An exposed β-strand poses a particular chemical problem: a binder must satisfy its backbone amides and carbonyls while also accommodating the side chains around them. Here the strand lay beside a proline-containing loop, on a surface where small hydrophobic residues mingled with acidic ones. The target was an abnormal spindle-like microcephaly-associated protein (ASH) domain-containing protein from a marine sediment metagenome, possibly just one domain of it, and the binder was a nanobody. All structures and binding effects described here came from computation, not measurement.

Target sequence: MPIRPRPKSAFPVSDTATSFDVTLAVPATAEPLVAVPGGDKGRILSLINEGPGSVALAFDAVATVSDFLLEEGDGYDEHDLEISSEISFINVTPAVSPRVRGVLWSGG

Starting nanobody: QVQLVESGGGLVQPGGSLRLSCAASGSGISLLTVGWYRQAPGEQRESVASMNSYGSTYYADSVKGRFTISRDNAKNTVALQMNSLKPEDTAVYYCHANILRYNSIRSYWGQGTQVTVSS

Folding the sequences together gives this model.
Amino acid sequence: MPIRPRPKSAFPVSDTATSFDVTLAVPATAEPLVAVPGGDKGRILSLINEGPGSVALAFDAVATVSDFLLEEGDGYDEHDLEISSEISFINVTPAVSPRVRGVLWSGG
Amino acid sequence: QVQLVESGGGLVQPGGSLRLSCAASGSGISLLTVGWYRQAPGEQRESVASMNSYGSTYYADSVKGRFTISRDNAKNTVALQMNSLKPEDTAVYYCHANILRYNSIRSYWGQGTQVTVSS
């Protein structure tokens, strides 16, 4: 784990990790699973949809089936985010419950 | 350690009622999405009822109007009120929860509780 840069700096750092490894058990219903710690921004996200089935995700909004789609086996890596409150997921494949796992890095 | 423990299963006659309860134990936990699944012998586990952290609910078509999911976040408990029970509701019922503890969010399952509907 990288050591957080000095607290007197005005430059934001992404040194708080929130890991998740969850089953999206509720079909077609948004799950606002990953909260950004208060006062921080979510900046770096790495995740994989291990399936079965597909999920969609949204930032700072309730996910819908038409949001950003991750098919079974898809990964997502993004380093220039400014998520203020949450990452929301929705299981878009009836009759299956996808496993989604990853890490969100947050900082002020 | 986080554990989910179900209770309230048993034998009941058709038309009867049961209330299942599920208690989550562990320090520093927050329940996110919670739900109930069931599995009959030789069948796949199926979703019965769920509730996300906003309070939005899902019910399988076969149980709509008869089953009600509820939660008590202060006690970290989840319940399933099952009314007008039918023989086809016979199954092992499992509690499920996505749980935040520290900086980790993981899925947990209970051990299951048997519900048998027969005369």

Numbering runs sequentially along each chain, not by an antibody scheme, and mutations always refer to the binder. At the start, CDR3 paired its backbone with the target strand at S19 and D21, while CDR1, CDR2 and the framework met the target from A25 to P32, with CDR2 also reaching E86. Each trial was compared with the baseline, the best design up to that point.

In the first trial, the CDR2 mutation S56G was predicted to leave binding about as it was. The serine had only grazed target T29 and glycine made no lasting contact, so there was little to lose. The baseline stood.

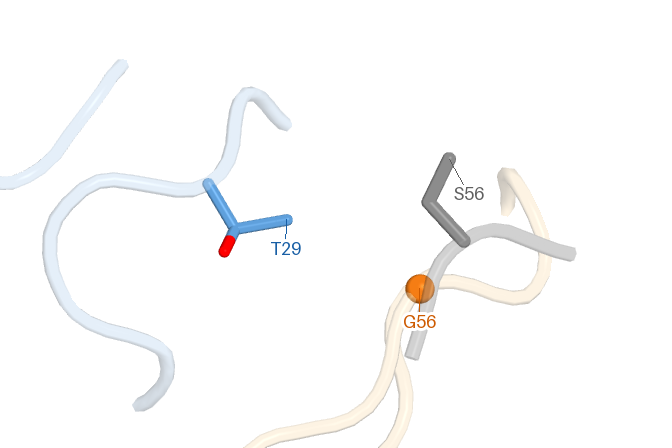
S56G near target T29, with the old side chain in gray, the new one in orange and target residues in blue. Throughout, dashed lines are the polar contacts of just the one model drawn; the description keeps to bonds found in a majority of the models.

S107T, in CDR3, likely favored complex formation, and it entered the baseline. Both residues hydrogen-bonded to the backbone of target T23, but threonine also rested against that residue. Its extra methyl group plausibly outweighed the contacts that dropped away, including a backbone bond to target D21.

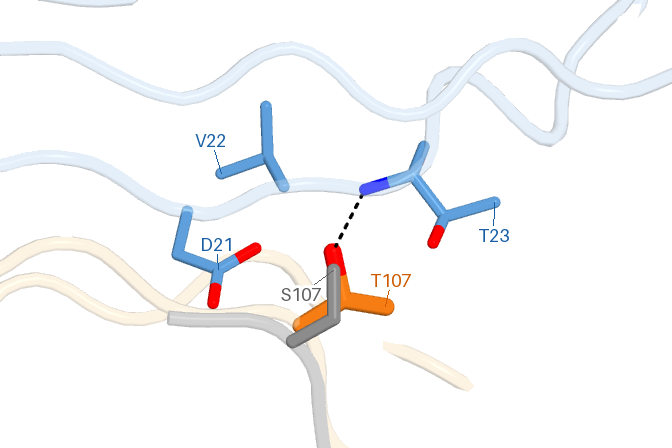
S107T with target D21, V22 and T23.

According to the prediction, the Y58A variant bound worse than the baseline and was set aside. This CDR2 tyrosine had lain against target V26 and P27, whereas alanine scarcely reached the loop. Aromatic rings stack well on proline, and a methyl group probably could not replace that surface.

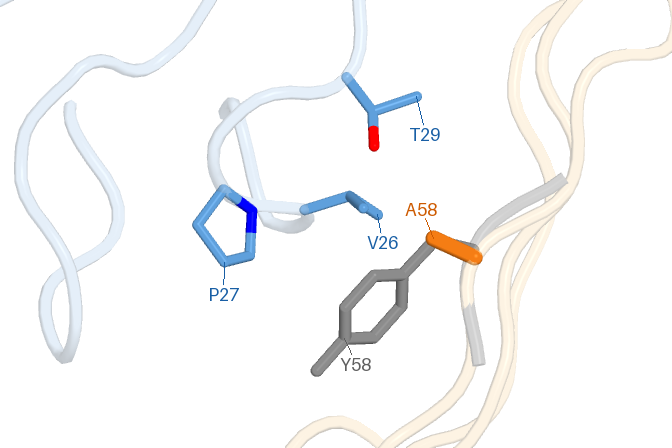
Y58A with target V26, P27 and T29.

The binder bearing L32N in CDR1 was predicted to engage the target more tightly, and it became the baseline. Leucine had merely brushed target L33, while asparagine hydrogen-bonded to the backbone of target P32. A polar partner for exposed backbone seemed more useful than an underused hydrophobic group, though binder Y37 also regained contacts with target A25.

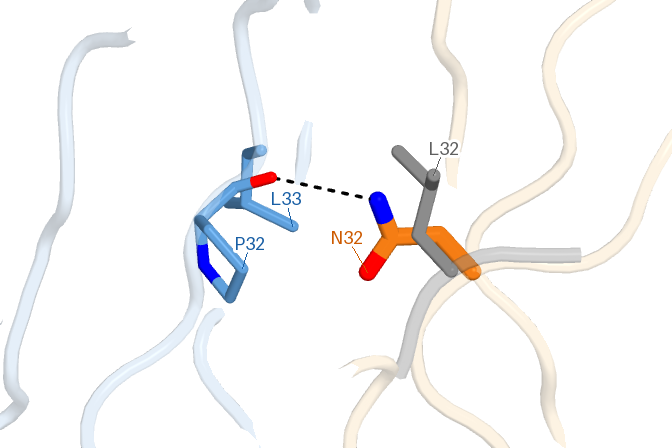
L32N with target P32 and L33.

The CDR2 mutation Y58E weakened predicted binding and was dropped. Glutamate touched target T29 instead of covering V26 and P27, and binder T33 lost its hydrogen bond to target E31. As with alanine, the missing ring was the likely cause.

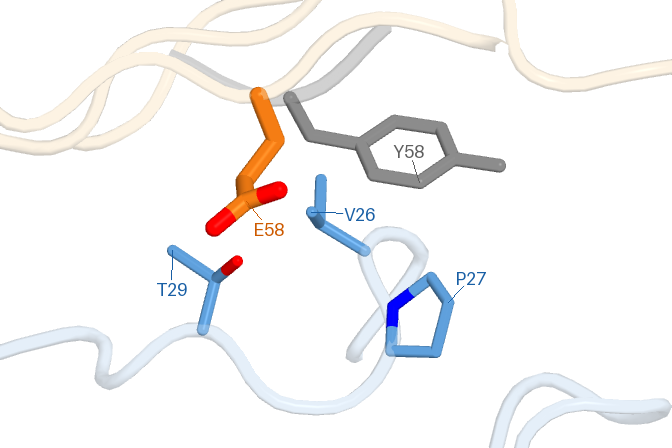
Y58E with target V26, P27 and T29.

T33I, in CDR1, likely disfavored complex formation and was not kept. Isoleucine made contact with target V26 and E31 but could not hydrogen-bond to E31 as threonine had. Replacing a hydroxyl with hydrocarbon beside a carboxylate probably cost more than the added packing returned.

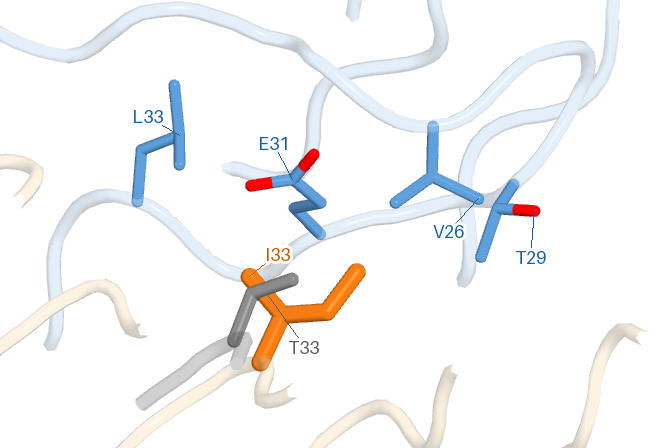
T33I with target V26, T29, E31 and L33.

The S53K variant, altered in CDR2, was predicted to bind better than the baseline and replaced it. Serine had hardly reached target P32. Lysine lay along that proline, hydrogen-bonded to its backbone and formed a salt bridge with target E86. A long aliphatic chain ending in a positive charge appeared well matched to a proline with an acid nearby.

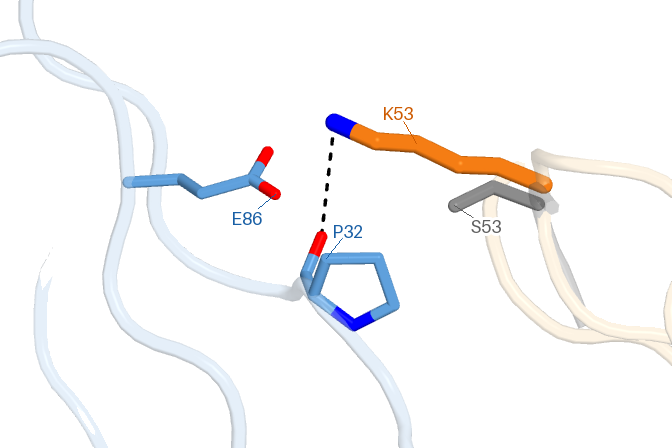
S53K with target P32 and E86.

The binder bearing S50L in CDR2 engaged the target less tightly in the model, so serine stayed. Leucine met target A25 instead of V26, and binder S47 lost contact with target P27. The larger side chain may have nudged the loop out of place.

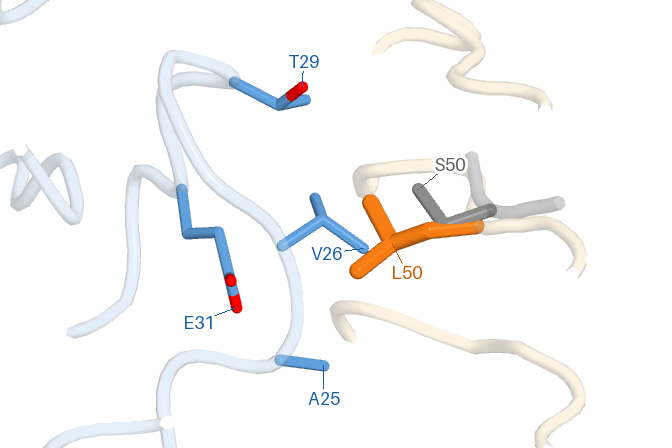
S50L with target A25, V26, T29 and E31.

The CDR3 mutation Y102G left predicted binding essentially unchanged and was not adopted in this trial. Neither residue made a persistent contact with the target, a reminder that belonging to a CDR does not put a side chain in the interface.

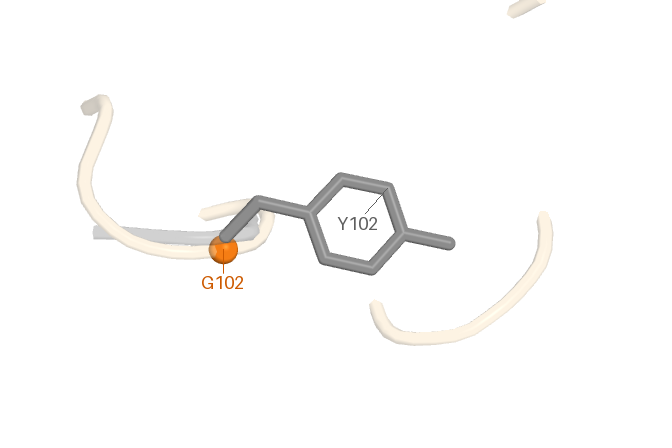
Y102G, with no target residue close enough to be drawn.

The reversion T107S likely disfavored complex formation, and threonine was retained. Serine preserved the hydrogen bonds to the target backbone at D21 and T23, but leaned on V22 instead of T23. This supported the idea that the methyl group mattered.

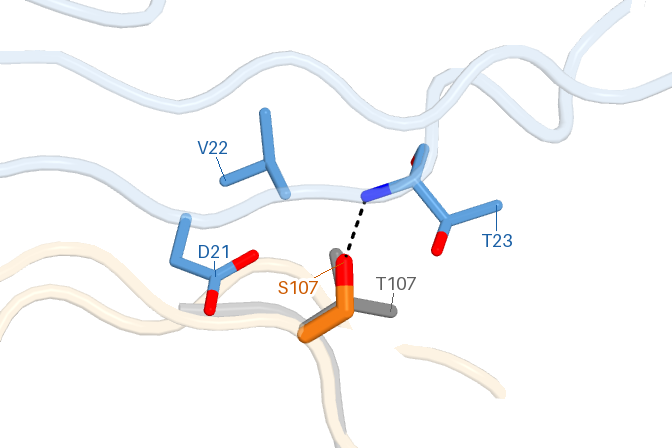
T107S with target D21, V22 and T23.

According to the prediction, the N32S variant bound far worse than the baseline and was rejected. Asparagine had bonded to the backbone of target P32 and nestled against L33. Serine did neither, and binder K53 lost its own bond to P32. Polarity alone was apparently insufficient without the reach of the amide.

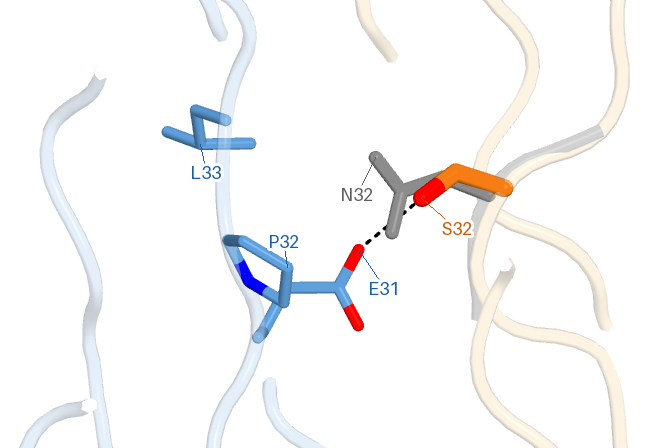
N32S with target E31, P32 and L33.

The binder bearing S56I was predicted to engage the target about as tightly as the baseline, which stayed in place. Neither side chain held a contact with the target, so added bulk made as little difference as removing it had.

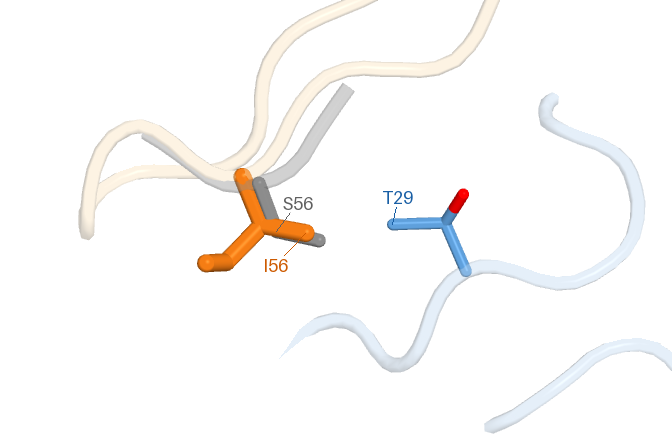
S56I near target T29.

The combination S56Y+Y58L+R106K, spanning CDR2 and CDR3, greatly weakened predicted binding and was discarded. Y56 found no partner, L58 only skimmed the target P27 that tyrosine had covered, and K106 failed to keep arginine's salt bridge with target D21. Binder N52 also lost its bond to the backbone of target A30. The blame could not be divided, but conserving a charge had not conserved its contact.

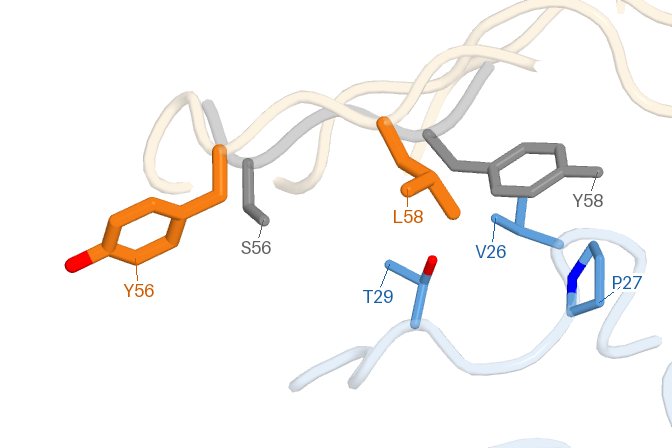
Y58L and S56Y with target V26, P27 and T29.

T33S+Y102G+I105V likely favored complex formation, and all three mutations joined the baseline. S33 kept the hydrogen bond to target E31, and G102 remained out of contact. In CDR3, V105 preserved the strand pairing and the packing against target F20 and V22, while giving up L33. Binder N52 gained contact with target T29, and K53 lost its backbone bond to target P32. These shifts did not clearly explain the gain, and no single mutation could be credited.

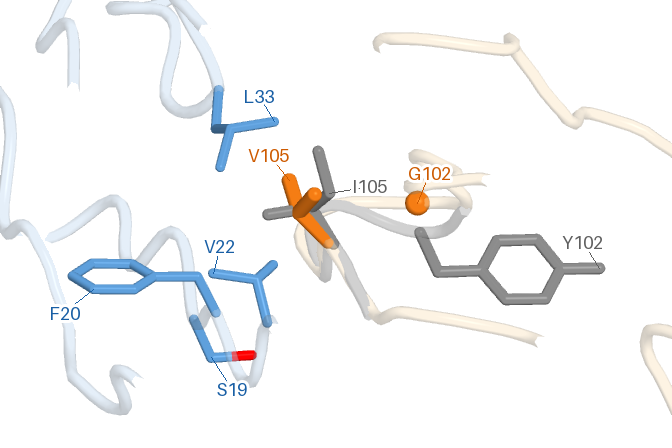
I105V and Y102G with target S19, F20, V22 and L33.

The Y54W+N103D+T107I variant was predicted to bind far worse and was abandoned. It had no reliable modelled pose, so its contacts could not be read. The original residues had hydrogen-bonded to target E86, S19 and T23, respectively, and disturbing several such anchors together may have been too much.

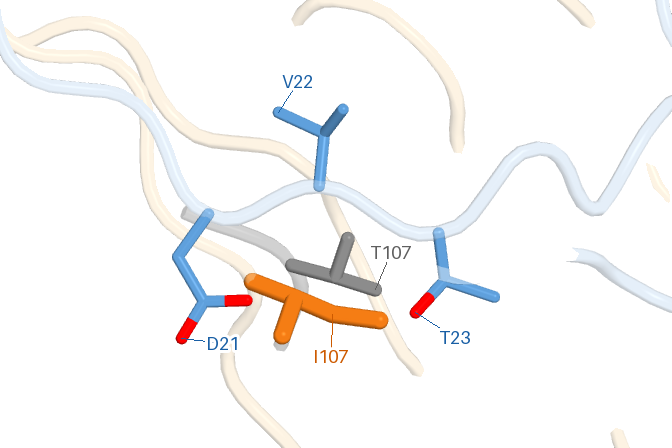
T107I with target D21, V22 and T23.

The binder bearing Y54R+Y58H+R106I engaged the target much less tightly in the model and was not carried forward. R54 still touched target P32 but, despite its charge, did not pair with E86. H58 moved from target P27 to T29, I106 could form no salt bridge with target D21, and binder N32 lost its contacts. Any of these losses could have contributed.

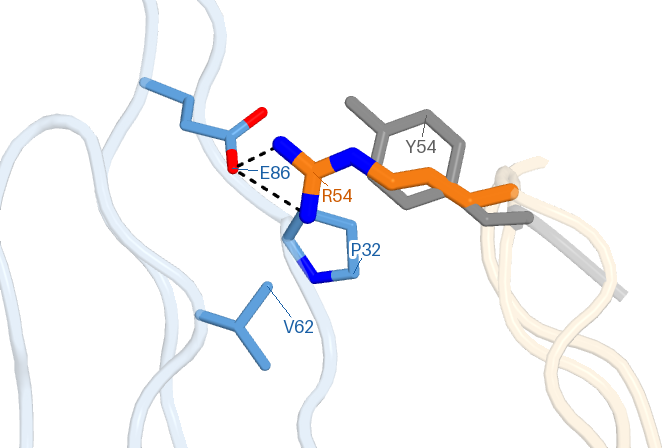
Y54R with target P32, V62 and E86.

The CDR3 mutation T107Y sharply weakened predicted binding, so threonine remained. Tyrosine spread over target D21, V22, T23 and R99 but lost the hydrogen bond to the T23 backbone. New hydrogen bonds appeared elsewhere, while binder S33, Y37 and S47 lost packing against target E31, A25 and P27. The ring probably shifted the whole binder, enlarging the local contact at the expense of the overall fit.

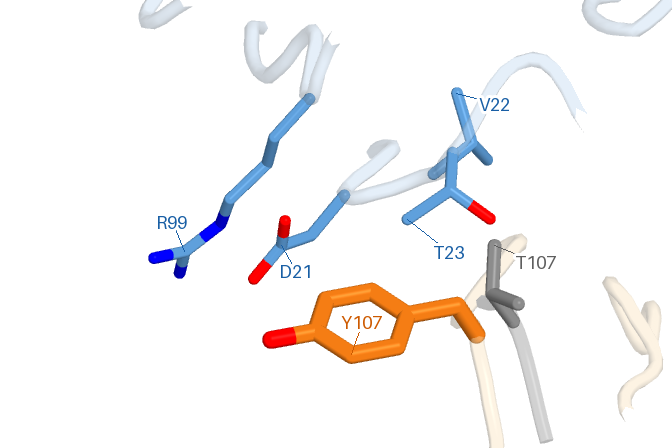
T107Y with target D21, V22, T23 and R99.

Y54Q, in CDR2, likely disfavored complex formation strongly and was rejected. Tyrosine had pressed against target P32 and E86 and hydrogen-bonded to the latter, whereas glutamine only brushed A30 and P32. Binder Y37 and S47 also lost contacts with the target loop. A flexible amide seemed a poor substitute for a rigid ring tipped with a hydroxyl.

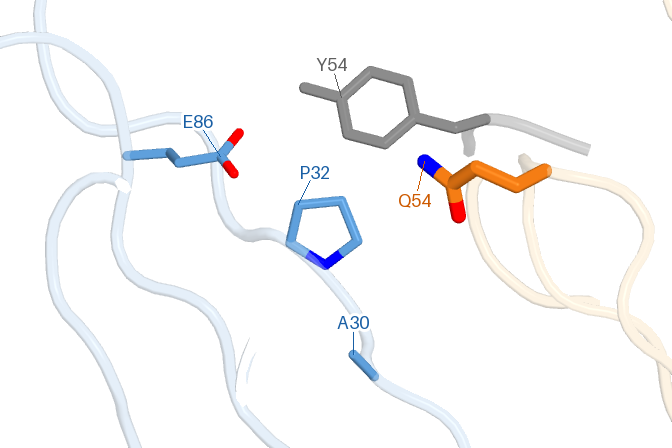
Y54Q with target A30, P32 and E86.

According to the prediction, the H96Y variant bound worse than the baseline, and this CDR3 histidine was kept. Tyrosine still met target A25 and added a hydrogen bond to its backbone, but framework Y37 lost its bond to that backbone and W109 lost its contact with A25. The newcomer appeared to displace existing interactions.

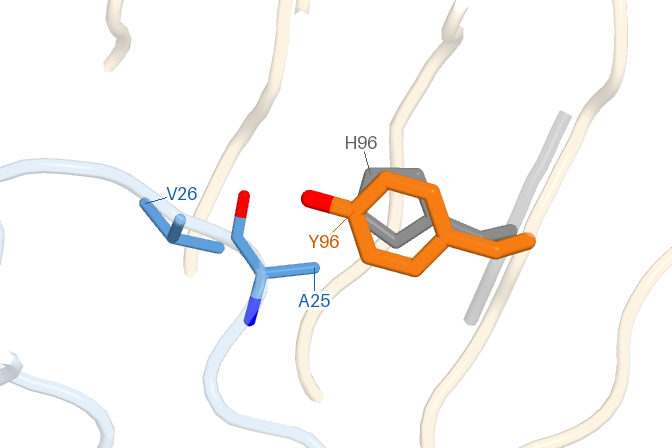
H96Y with target A25 and V26.

The best design overall therefore carried L32N+T33S+S53K+Y102G+I105V+S107T. It was predicted to bind far better than the starting nanobody, with a confidently modelled interface.

Final nanobody: QVQLVESGGGLVQPGGSLRLSCAASGSGISLNSVGWYRQAPGEQRESVASMNKYGSTYYADSVKGRFTISRDNAKNTVALQMNSLKPEDTAVYYCHANILRGNSVRTYWGQGTQVTVSS

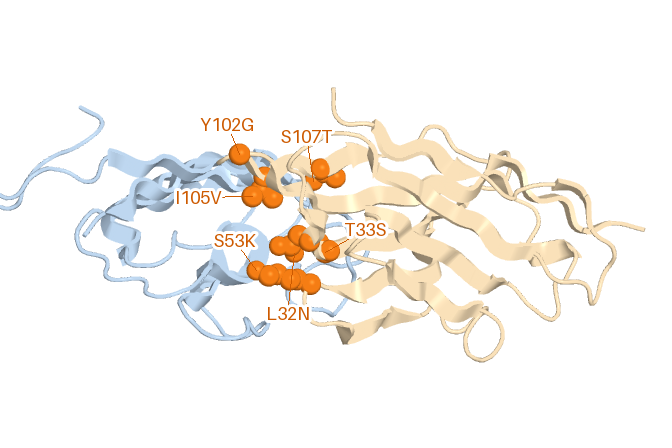
The whole final complex, with the target in pale blue, the binder in pale orange and side chains that differ from the start as orange spheres.

Along the target strand, the predictions favored backbone pairing from binder N103, V105 and T107, with a compact hydrophobic side chain at 105 against target F20 and V22. Threonine suited position 107, offering both a hydroxyl and a methyl to target T23. Arginine at 106 held target D21, although it was only replaced alongside other mutations.

Around target E31, P32 and E86, the predictions favored asparagine at binder position 32, a small hydroxyl-bearing residue at 33, lysine at 53 and tyrosine at 54. The target loop from A25 to P27 was best served by tyrosine at 58, serine at 50 and histidine at 96, supported by framework Y37. Positions 56 and 102 tolerated the single changes tried. The modelled results argued against removing the rings at 54 and 58, shortening the side chain at 32, losing the hydroxyl at 33, or forcing large side chains into 50, 96 and 107.